Target, a minor tail protein from an unclassified Caudoviricetes phage (possibly one domain of it): MNNATVTTKSASELVEGDVIIVPQTNIRAEVLLFWPAMTAPETHLEVAAVGPRGGRFALRLELTEELTVLS

Starting antibody Fv: VH: EVQLVESGGGLVKPGGSLRLSCAASGFTLDNAWSNWVRQAPGKGLEWVGRIIGFGPGSPTDYAAPVKGRFTISRDDSKNTLYLQMNSLKSEDTAVYYCTTEKEDLDDGPYVDYWGQGTLVTVSS VL: QSVLTQPPSVSGAPGQRVTISCTGSSSNILGRHYVYWYQQLPGTAPKLIIYGDSYRPSGVPDRFSASKSGPSASLAITGLQAEDEADYYCQSDGPSSGLALVFGTGTKVTVL

Predicted starting complex, target first:
Amino acid sequence: MNNATVTTKSASELVEGDVIIVPQTNIRAEVLLFWPAMTAPETHLEVAAVGPRGGRFALRLELTEELTVLS
Amino acid sequence: EVQLVESGGGLVKPGGSLRLSCAASGFTLDNAWSNWVRQAPGKGLEWVGRIIGFGPGSPTDYAAPVKGRFTISRDDSKNTLYLQMNSLKSEDTAVYYCTTEKEDLDDGPYVDYWGQGTLVTVSS
Amino acid sequence: QSVLTQPPSVSGAPGQRVTISCTGSSSNILGRHYVYWYQQLPGTAPKLIIYGDSYRPSGVPDRFSASKSGPSASLAITGLQAEDEADYYCQSDGPSSGLALVFGTGTKVTVL
Repeated sequence: MNNATVTTKSASELVEGDVIIVPQTNIRAEVLLFWPAMTAPETHLEVAAVGPRGGRFALRLELTEELTVLS
Repeated sequence: EVQLVESGGGLVKPGGSLRLSCAASGFTLDNAWSNWVRQAPGKGLEWVGRIIGFGPGSPTDYAAPVKGRFTISRDDSKNTLYLQMNSLKSEDTAVYYCTTEKEDLDDGPYVDYWGQGTLVTVSS
Repeated sequence: QSVLTQPPSVSGAPGQRVTISCTGSSSNILGRHYVYWYQQLPGTAPKLIIYGDSYRPSGVPDRFSASKSGPSASLAITGLQAEDEADYYCQSDGPSSGLALVFGTGTKVTVL
């Protein structure tokens, strides 16, 4: 089933469950939760994510970052 | 060489407090997913809580039995994870492990590190 | 409710295959989330042997394998060896809104 609809959204529009391509790495990641970055809450978002092999990690993104979203 | 080393365990009376440390070496905590996991003598593993992300203000979550009593924090300048335990009960007696996991975004291996644990005994 | 149930023990002779089941109380836990498996040798900290349902970290022998179907996950050890005698735990994420981790009840593997 080709249900991977490719769209674009800014990091400020993320919701839990979004599947994104991590910038600069091309790694697919599922968004688990996100929060304003402590050191730059007005411009940056921190995201807890899980990769395609089940690896868990955090990302730091600018709120204006344009992200490829797979649905 | 990667290591996680827990310290601060010991004997404490019910109602007391204790702070555990977990010093990381050979890697930086930075964007890692870190946990405290405990194991009562002769029992299984029990998740205590976690902290995710990039230092102070990173989200934490806790198992129900410890919510409101335990607090996880980290100090990136010391590359160290902490567990503050307040209002201790006898059922908190366990070996406490810190763990850190990290997906390598540069196509490296998924890593999962555990310390060797520190014993906390809560007894009158 | 986050309970992952495993048999308390399994046993096998050297060279045999043993399997360890891990069953969630809800298919949502295992069907939605990755399953991890840990080996704990006596007197030591747990060691990850399976992540992402079925991947082995570097250094873990290919006689360890795992799979997941619906509410259940399974670890298989083929060619059972004495050094495989240990406690084994499955682990998964809890409900999405808390991202709590849940460990299974644990299984002691005995090599006869």

The site is mostly strand. Target Val50 to Arg60 supply much of it, including a loop bearing Arg53, while Ile27, Leu32, Leu33, Trp35, Glu46 and Ala48 make up much of the remainder. Residues are numbered sequentially along each chain, not by an antibody scheme. Every structure and binding effect described here is computed, not measured. Each round alters the parent, meaning the best design so far.

Round 1 makes heavy-chain I52V+E103A. Ile52, in CDR-H2, rests on target Trp35 and Ala48; Glu103, in CDR-H3, forms a salt bridge with target Arg53 and lies against Gly55 and Phe57. The variant scores level with the parent and is not kept. Valine retains the isoleucine's contacts, while alanine touches only Gly55, so the bridge may be dispensable.

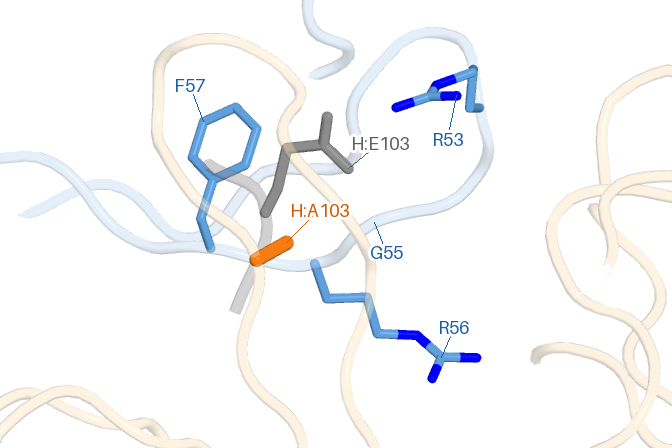
Heavy-chain E103A near target Arg53, Gly55 and Phe57, with the old side chain gray, the new one orange and target residues blue. Dashes in these pictures mark polar contacts in a single prediction; the text counts only contacts that most of the models share.

Round 2 tries heavy-chain F54W, where the CDR-H2 phenylalanine lies across target Glu46, Ala58, Leu59 and Arg60. Predicted binding is about the same, and the parent stays. Tryptophan covers the same residues, suggesting that either aromatic ring fits.

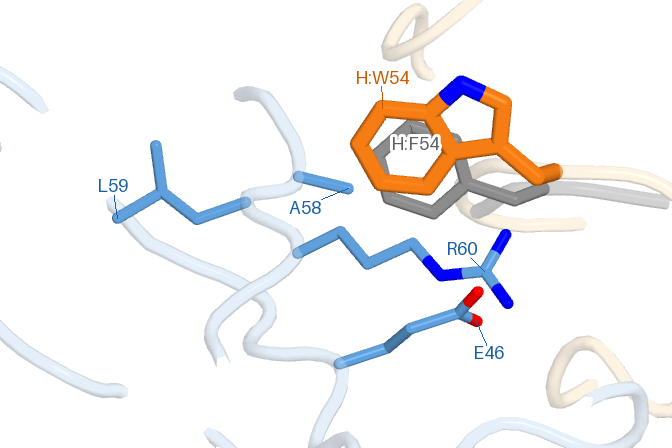
Heavy-chain F54W beside target Glu46, Ala58, Leu59 and Arg60.

Round 3 pairs heavy-chain Y110N with light-chain Y55K. These tyrosines pack against target Gly55 and Arg53, respectively. The pair is predicted to bind worse and is dropped. Asparagine only grazes target Arg53, and lysine hardly reaches Pro52. Lost packing, or a positive charge placed near arginine, could be responsible.

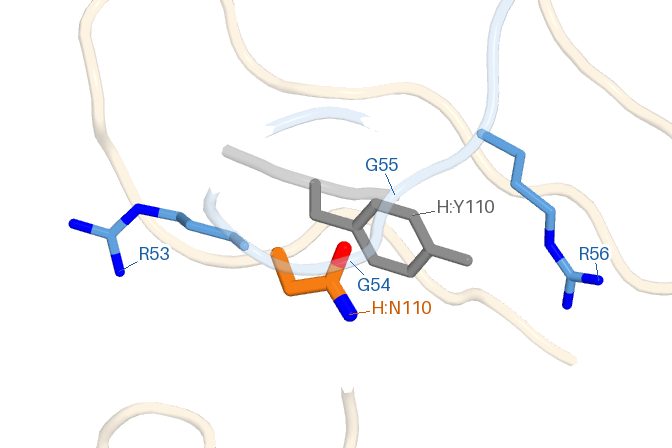
Heavy-chain Y110N with target Arg53 through Arg56.

Round 4 combines heavy-chain I52A+E103M+L105F. Ile52 contacts target Trp35 and Ala48, Glu103 pairs with Arg53, and Leu105 sits on Ile27 and Phe57. This variant scores far below the parent and is discarded. Its position on the target is uncertain, so contacts cannot explain the result.

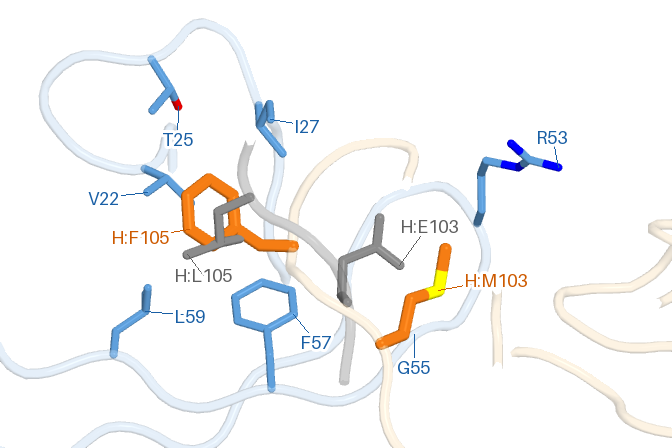
Heavy-chain L105F and E103M near target Ile27, Arg53 and Phe57.

Round 5 makes light-chain Y36E+D93E. Tyr36 hydrogen-bonds to the backbone of target Gly54 and leans on Arg56, with which Asp93 forms a salt bridge. The changes are predicted to destabilize the complex, so the parent stands. Both glutamates pair with Arg56, but the Gly54 bond is gone. Extra negative charge is evidently not enough, perhaps because neighboring acids repel each other.

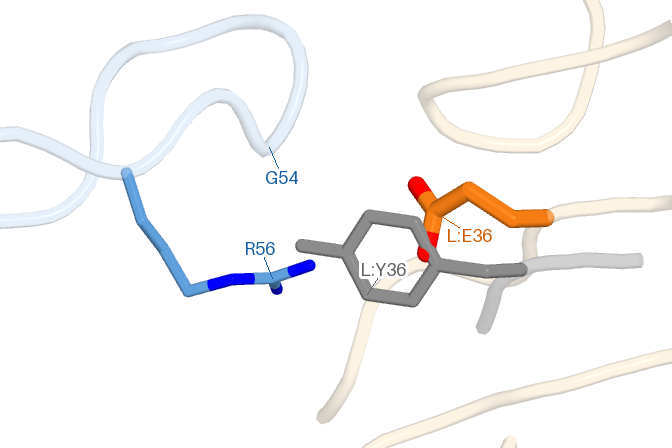
Light-chain Y36E beside target Gly54 and Arg56.

Round 6 joins heavy-chain I52R+P56A to light-chain Y51R. Ile52 lies on target Trp35 and Ala48, Pro56 brushes Met38, and the framework residue Tyr51 packs against Arg53. The variant is predicted to bind far worse and is set aside. No reliable binding geometry emerges. One new arginine would face a nonpolar patch and the other a like charge, though neither explanation is tested alone.

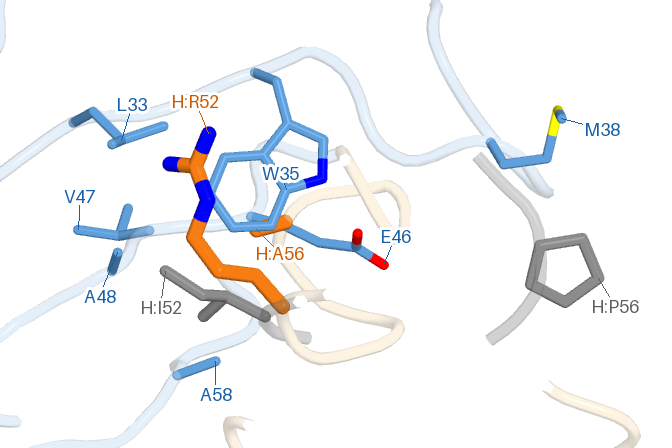
Heavy-chain I52R and P56A, laid onto the parent's pose, near target Trp35, Met38 and Ala48.

Round 7 introduces heavy-chain S58T+E101L+E103I. Ser58 has no lasting target contact, while Glu101 and Glu103 form salt bridges with target Arg56 and Arg53. The result scores below the parent and is not retained. Threonine stays clear of the target, leucine packs on Arg56 and isoleucine on Phe57. Both bridges vanish, as does the hold of heavy-chain Asn31 on target Ala58. Round 1 tolerated losing the Arg53 bridge and that hold, which casts some suspicion on E101L.

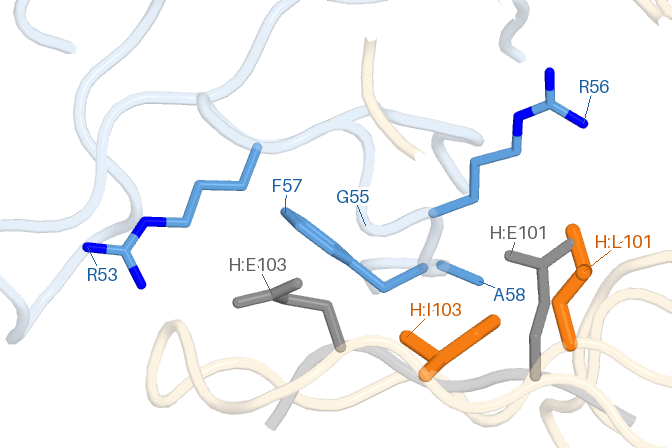
Heavy-chain E103I and E101L near target Arg53, Arg56 and Phe57.

Round 8 tests heavy-chain F54S+P56I+E101Y. Phe54 covers target Glu46 and Ala58 to Arg60, Pro56 skims Met38, and Glu101 pairs with Arg56. The set is predicted to bind worse, leaving the parent in place. Serine hydrogen-bonds to Glu46, isoleucine still only skims Met38, and tyrosine hydrogen-bonds to Arg56. These bonds probably cannot repay the loss of a broad aromatic contact and a salt bridge.

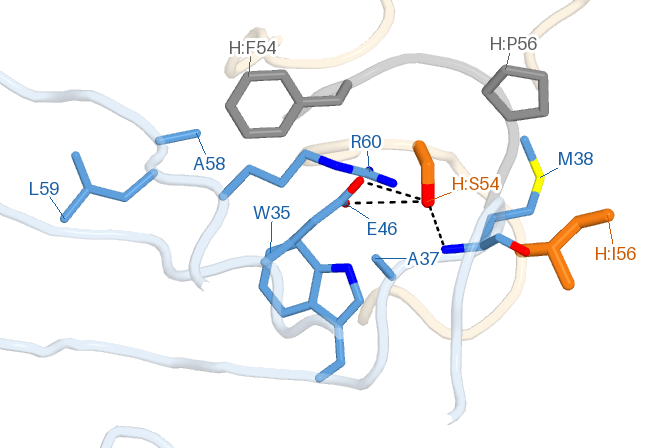
Heavy-chain F54S and P56I near target Met38, Glu46 and Arg60.

Round 9 makes heavy-chain F54W+P109S+Y110L. Phe54 lies on target Glu46 and Ala58 to Arg60, Pro109 makes no consistent contact, and Tyr110 rests on Gly55. The variant scores above the parent and replaces it. Tryptophan and leucine keep their predecessors' contacts and serine adds none, while heavy-chain Arg50 comes near the like charge of target Arg56. The contacts do not explain the gain. Since F54W alone was neutral, the CDR-H3 changes probably contribute, perhaps through loop shape.

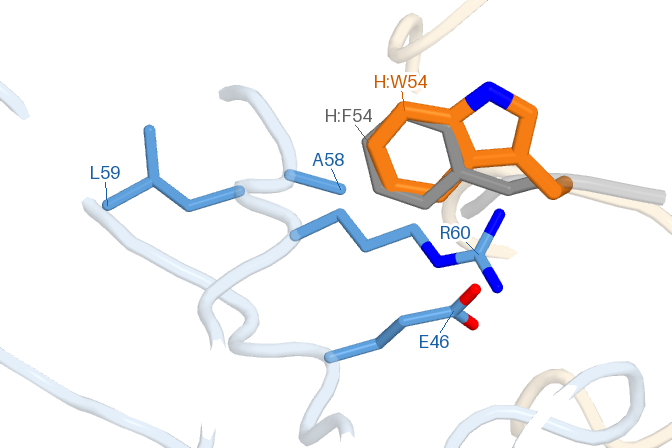
Heavy-chain F54W against target Glu46, Ala58, Leu59 and Arg60.

Round 10 tries light-chain Y36Q, replacing the tyrosine that bonds to the backbone of target Gly54 and touches Arg56. It scores about even with the new parent and is not adopted. Glutamine scarcely reaches Arg56, and the Gly54 bond is lost. That bond thus seems expendable, so round 5 more likely suffered from the added charge or from D93E.

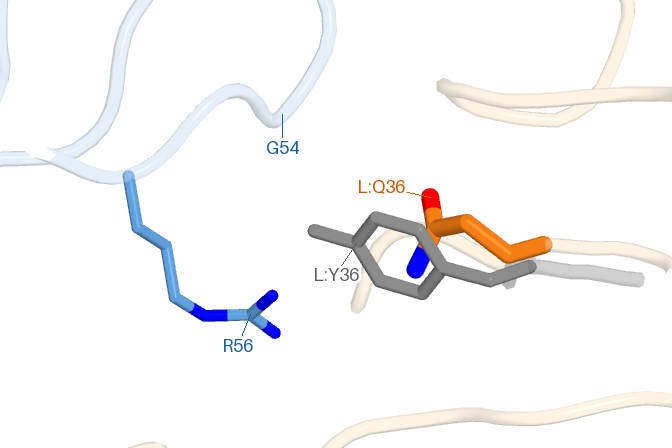
Light-chain Y36Q beside target Gly54 and Arg56.

Round 11 couples heavy-chain R50K with light-chain Y34D. Arg50 sits close to target Arg56; Tyr34 packs on target Val50, Arg53 and Gly54 and hydrogen-bonds to the backbone of Pro52. Together the changes are predicted to destabilize the complex greatly, and both are dropped. Lysine leaves the like-charge pairing in place, while aspartate touches only Gly54. Losing the tyrosine's broad coverage is the likelier cause, although the two effects are not separated.

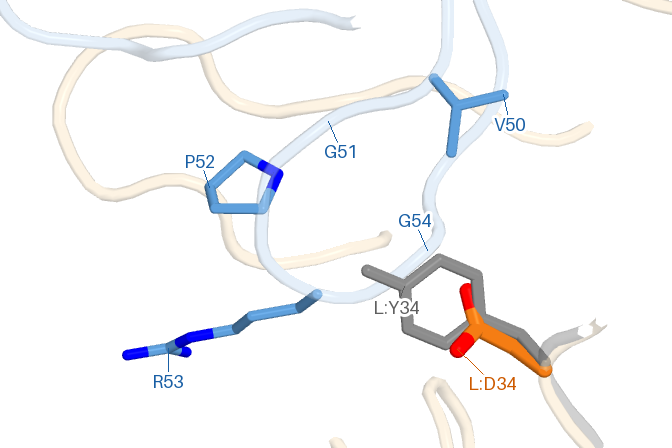
Light-chain Y34D with target Val50 through Gly54.

Round 12 makes heavy-chain I52A alone, shortening the side chain that rests on target Trp35 and Ala48. The variant is predicted to bind better and becomes the parent. Alanine only lightly touches target Trp35 and Ala58, and no new interaction accounts for the gain. Less bulk may let neighboring residues settle more comfortably. The same change was part of round 4, so its effect may depend on the surrounding sequence.

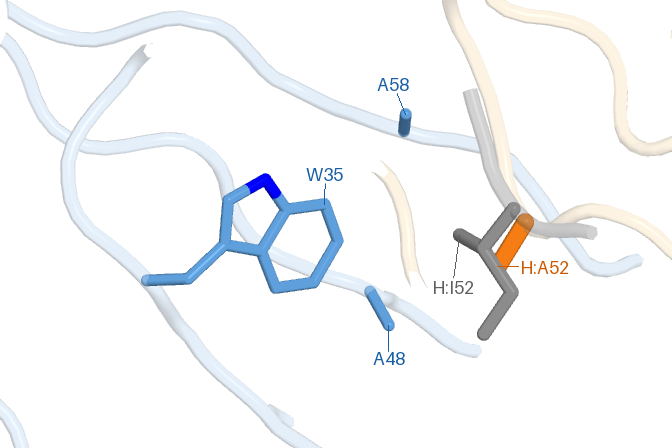
Heavy-chain I52A near target Trp35, Ala48 and Ala58.

Round 13 tests heavy-chain S58A+E103M. In this parent, Ser58 grazes target Trp35 and Glu46, and Glu103 lies on Phe57 without its earlier salt bridge. The pair is predicted to stabilize the complex and is carried forward. The new alanine just brushes Trp35, while methionine spreads over target Gly51, Gly55 and Phe57. Heavy-chain Asp107 also gains a backbone hydrogen bond to target Arg53. A flexible, nonpolar side chain plausibly suits this surface better than an unpaired acid, though S58A may share the credit.

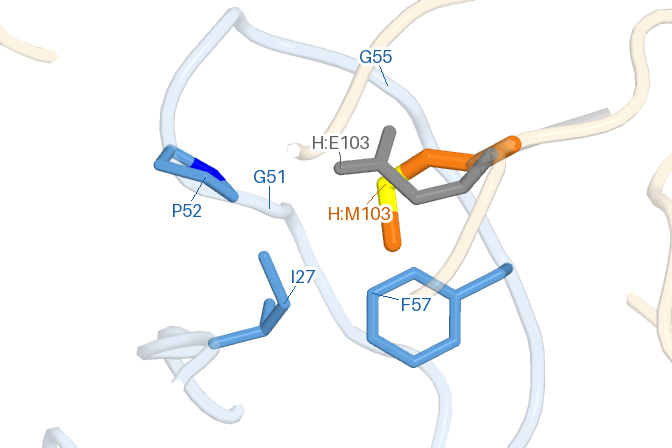
Heavy-chain E103M near target Gly51, Gly55 and Phe57.

Round 14 introduces light-chain V35L at a CDR-L1 position with no regular target contact. Predicted binding hardly moves, and the parent is retained. Leucine likewise stays off the target, which probably explains the indifference, although a backbone bond between light-chain Gly52 and target Arg53 is lost.

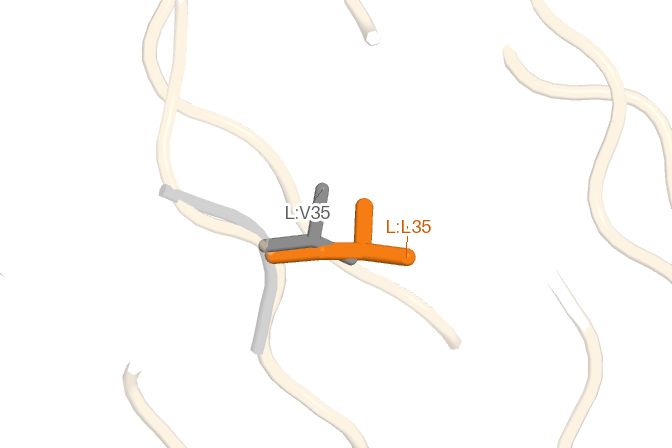
Light-chain V35L, with no target residue close enough to draw.

Round 15 combines heavy-chain G57E+D107Q with light-chain Y55T. Gly57 lies at the edge of target Trp35 and Met38, Asp107 makes its backbone bond to Arg53, and Tyr55 packs against that arginine. The variant scores far below the parent and is rejected. It cannot be placed on the target with confidence. Replacing a loop glycine, adding charge beside nonpolar residues or uncovering Arg53 could each contribute.

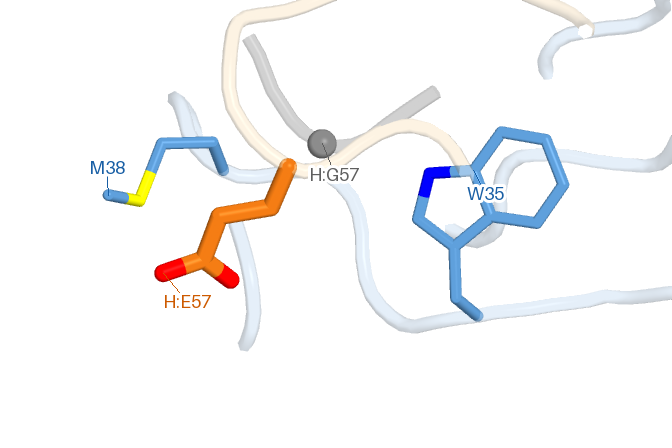
Heavy-chain G57E near target Trp35 and Met38.

Round 16 tries heavy-chain L105F, where leucine now touches only target Phe57. The variant is predicted to bind about as well as the parent, which stays. Phenylalanine also reaches target Val22, Thr25 and Ile27, yet the wider contact brings no computed benefit. All the changes from round 4 are now present without a penalty, which suggests that their effects depend on the rest of the antibody.

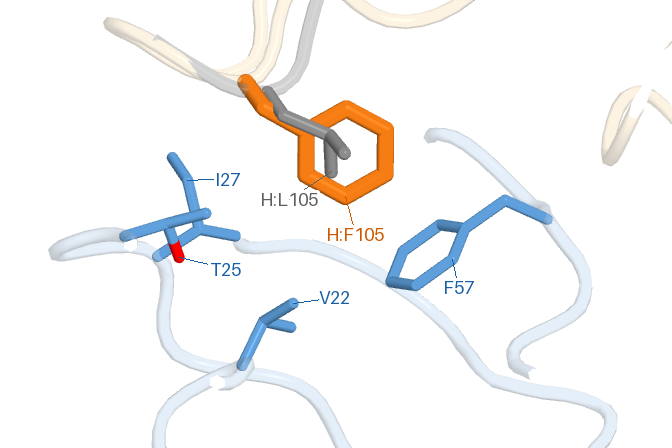
Heavy-chain L105F beside target Val22, Thr25, Ile27 and Phe57.

The best design is the one from round 13. It carries heavy-chain I52A+F54W+S58A+E103M+P109S+Y110L with an unchanged light chain, and it scores far above the start, with a confidently modelled interface.

Its sequence: VH: EVQLVESGGGLVKPGGSLRLSCAASGFTLDNAWSNWVRQAPGKGLEWVGRIAGWGPGAPTDYAAPVKGRFTISRDDSKNTLYLQMNSLKSEDTAVYYCTTEKMDLDDGSLVDYWGQGTLVTVSS VL: QSVLTQPPSVSGAPGQRVTISCTGSSSNILGRHYVYWYQQLPGTAPKLIIYGDSYRPSGVPDRFSASKSGPSASLAITGLQAEDEADYYCQSDGPSSGLALVFGTGTKVTVL

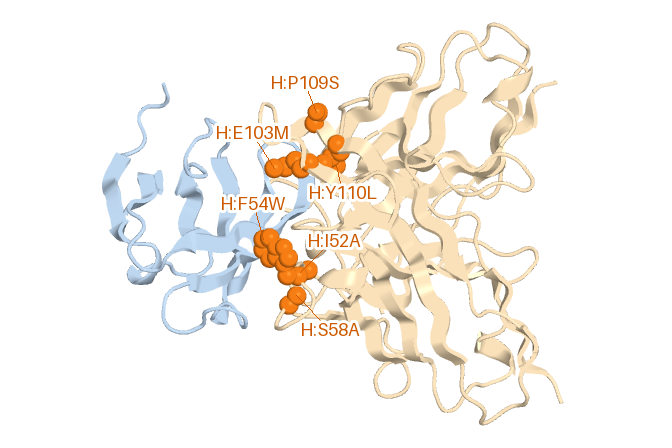
The final complex, with the target pale blue, the antibody pale orange and side chains that differ from the start as orange spheres.

For this target, the predictions favor aromatic and nonpolar packing held by a few polar anchors. Heavy-chain position 54 suits a large ring, phenylalanine or tryptophan, across target Glu46 and Ala58 to Arg60. Position 52 does best small, the clearest preference because alanine was tested alone. Methionine at heavy-chain 103 and leucine at 110, each adopted alongside other changes, cover the surface around target Gly55, and leucine or phenylalanine serves at 105 against target Phe57.

The favored design also keeps light-chain Tyr34, Tyr51 and Tyr55 around target Arg53, light-chain Asp93 paired with target Arg56, and heavy-chain Trp33 and Asn31 along the strand from Arg56 to Ala58. Light-chain positions 35 and 36 are more forgiving, accepting leucine and glutamine respectively.

The predictions argue against swapping the aromatics around target Arg53, or the ring at heavy-chain 54, for polar or charged side chains. They also disfavor placing charges beside target Trp35, crowding acids around Arg56 and replacing heavy-chain Glu101, even though that residue is not a steady contact in the best design. These warnings come from combined changes, so they are less certain for any single position.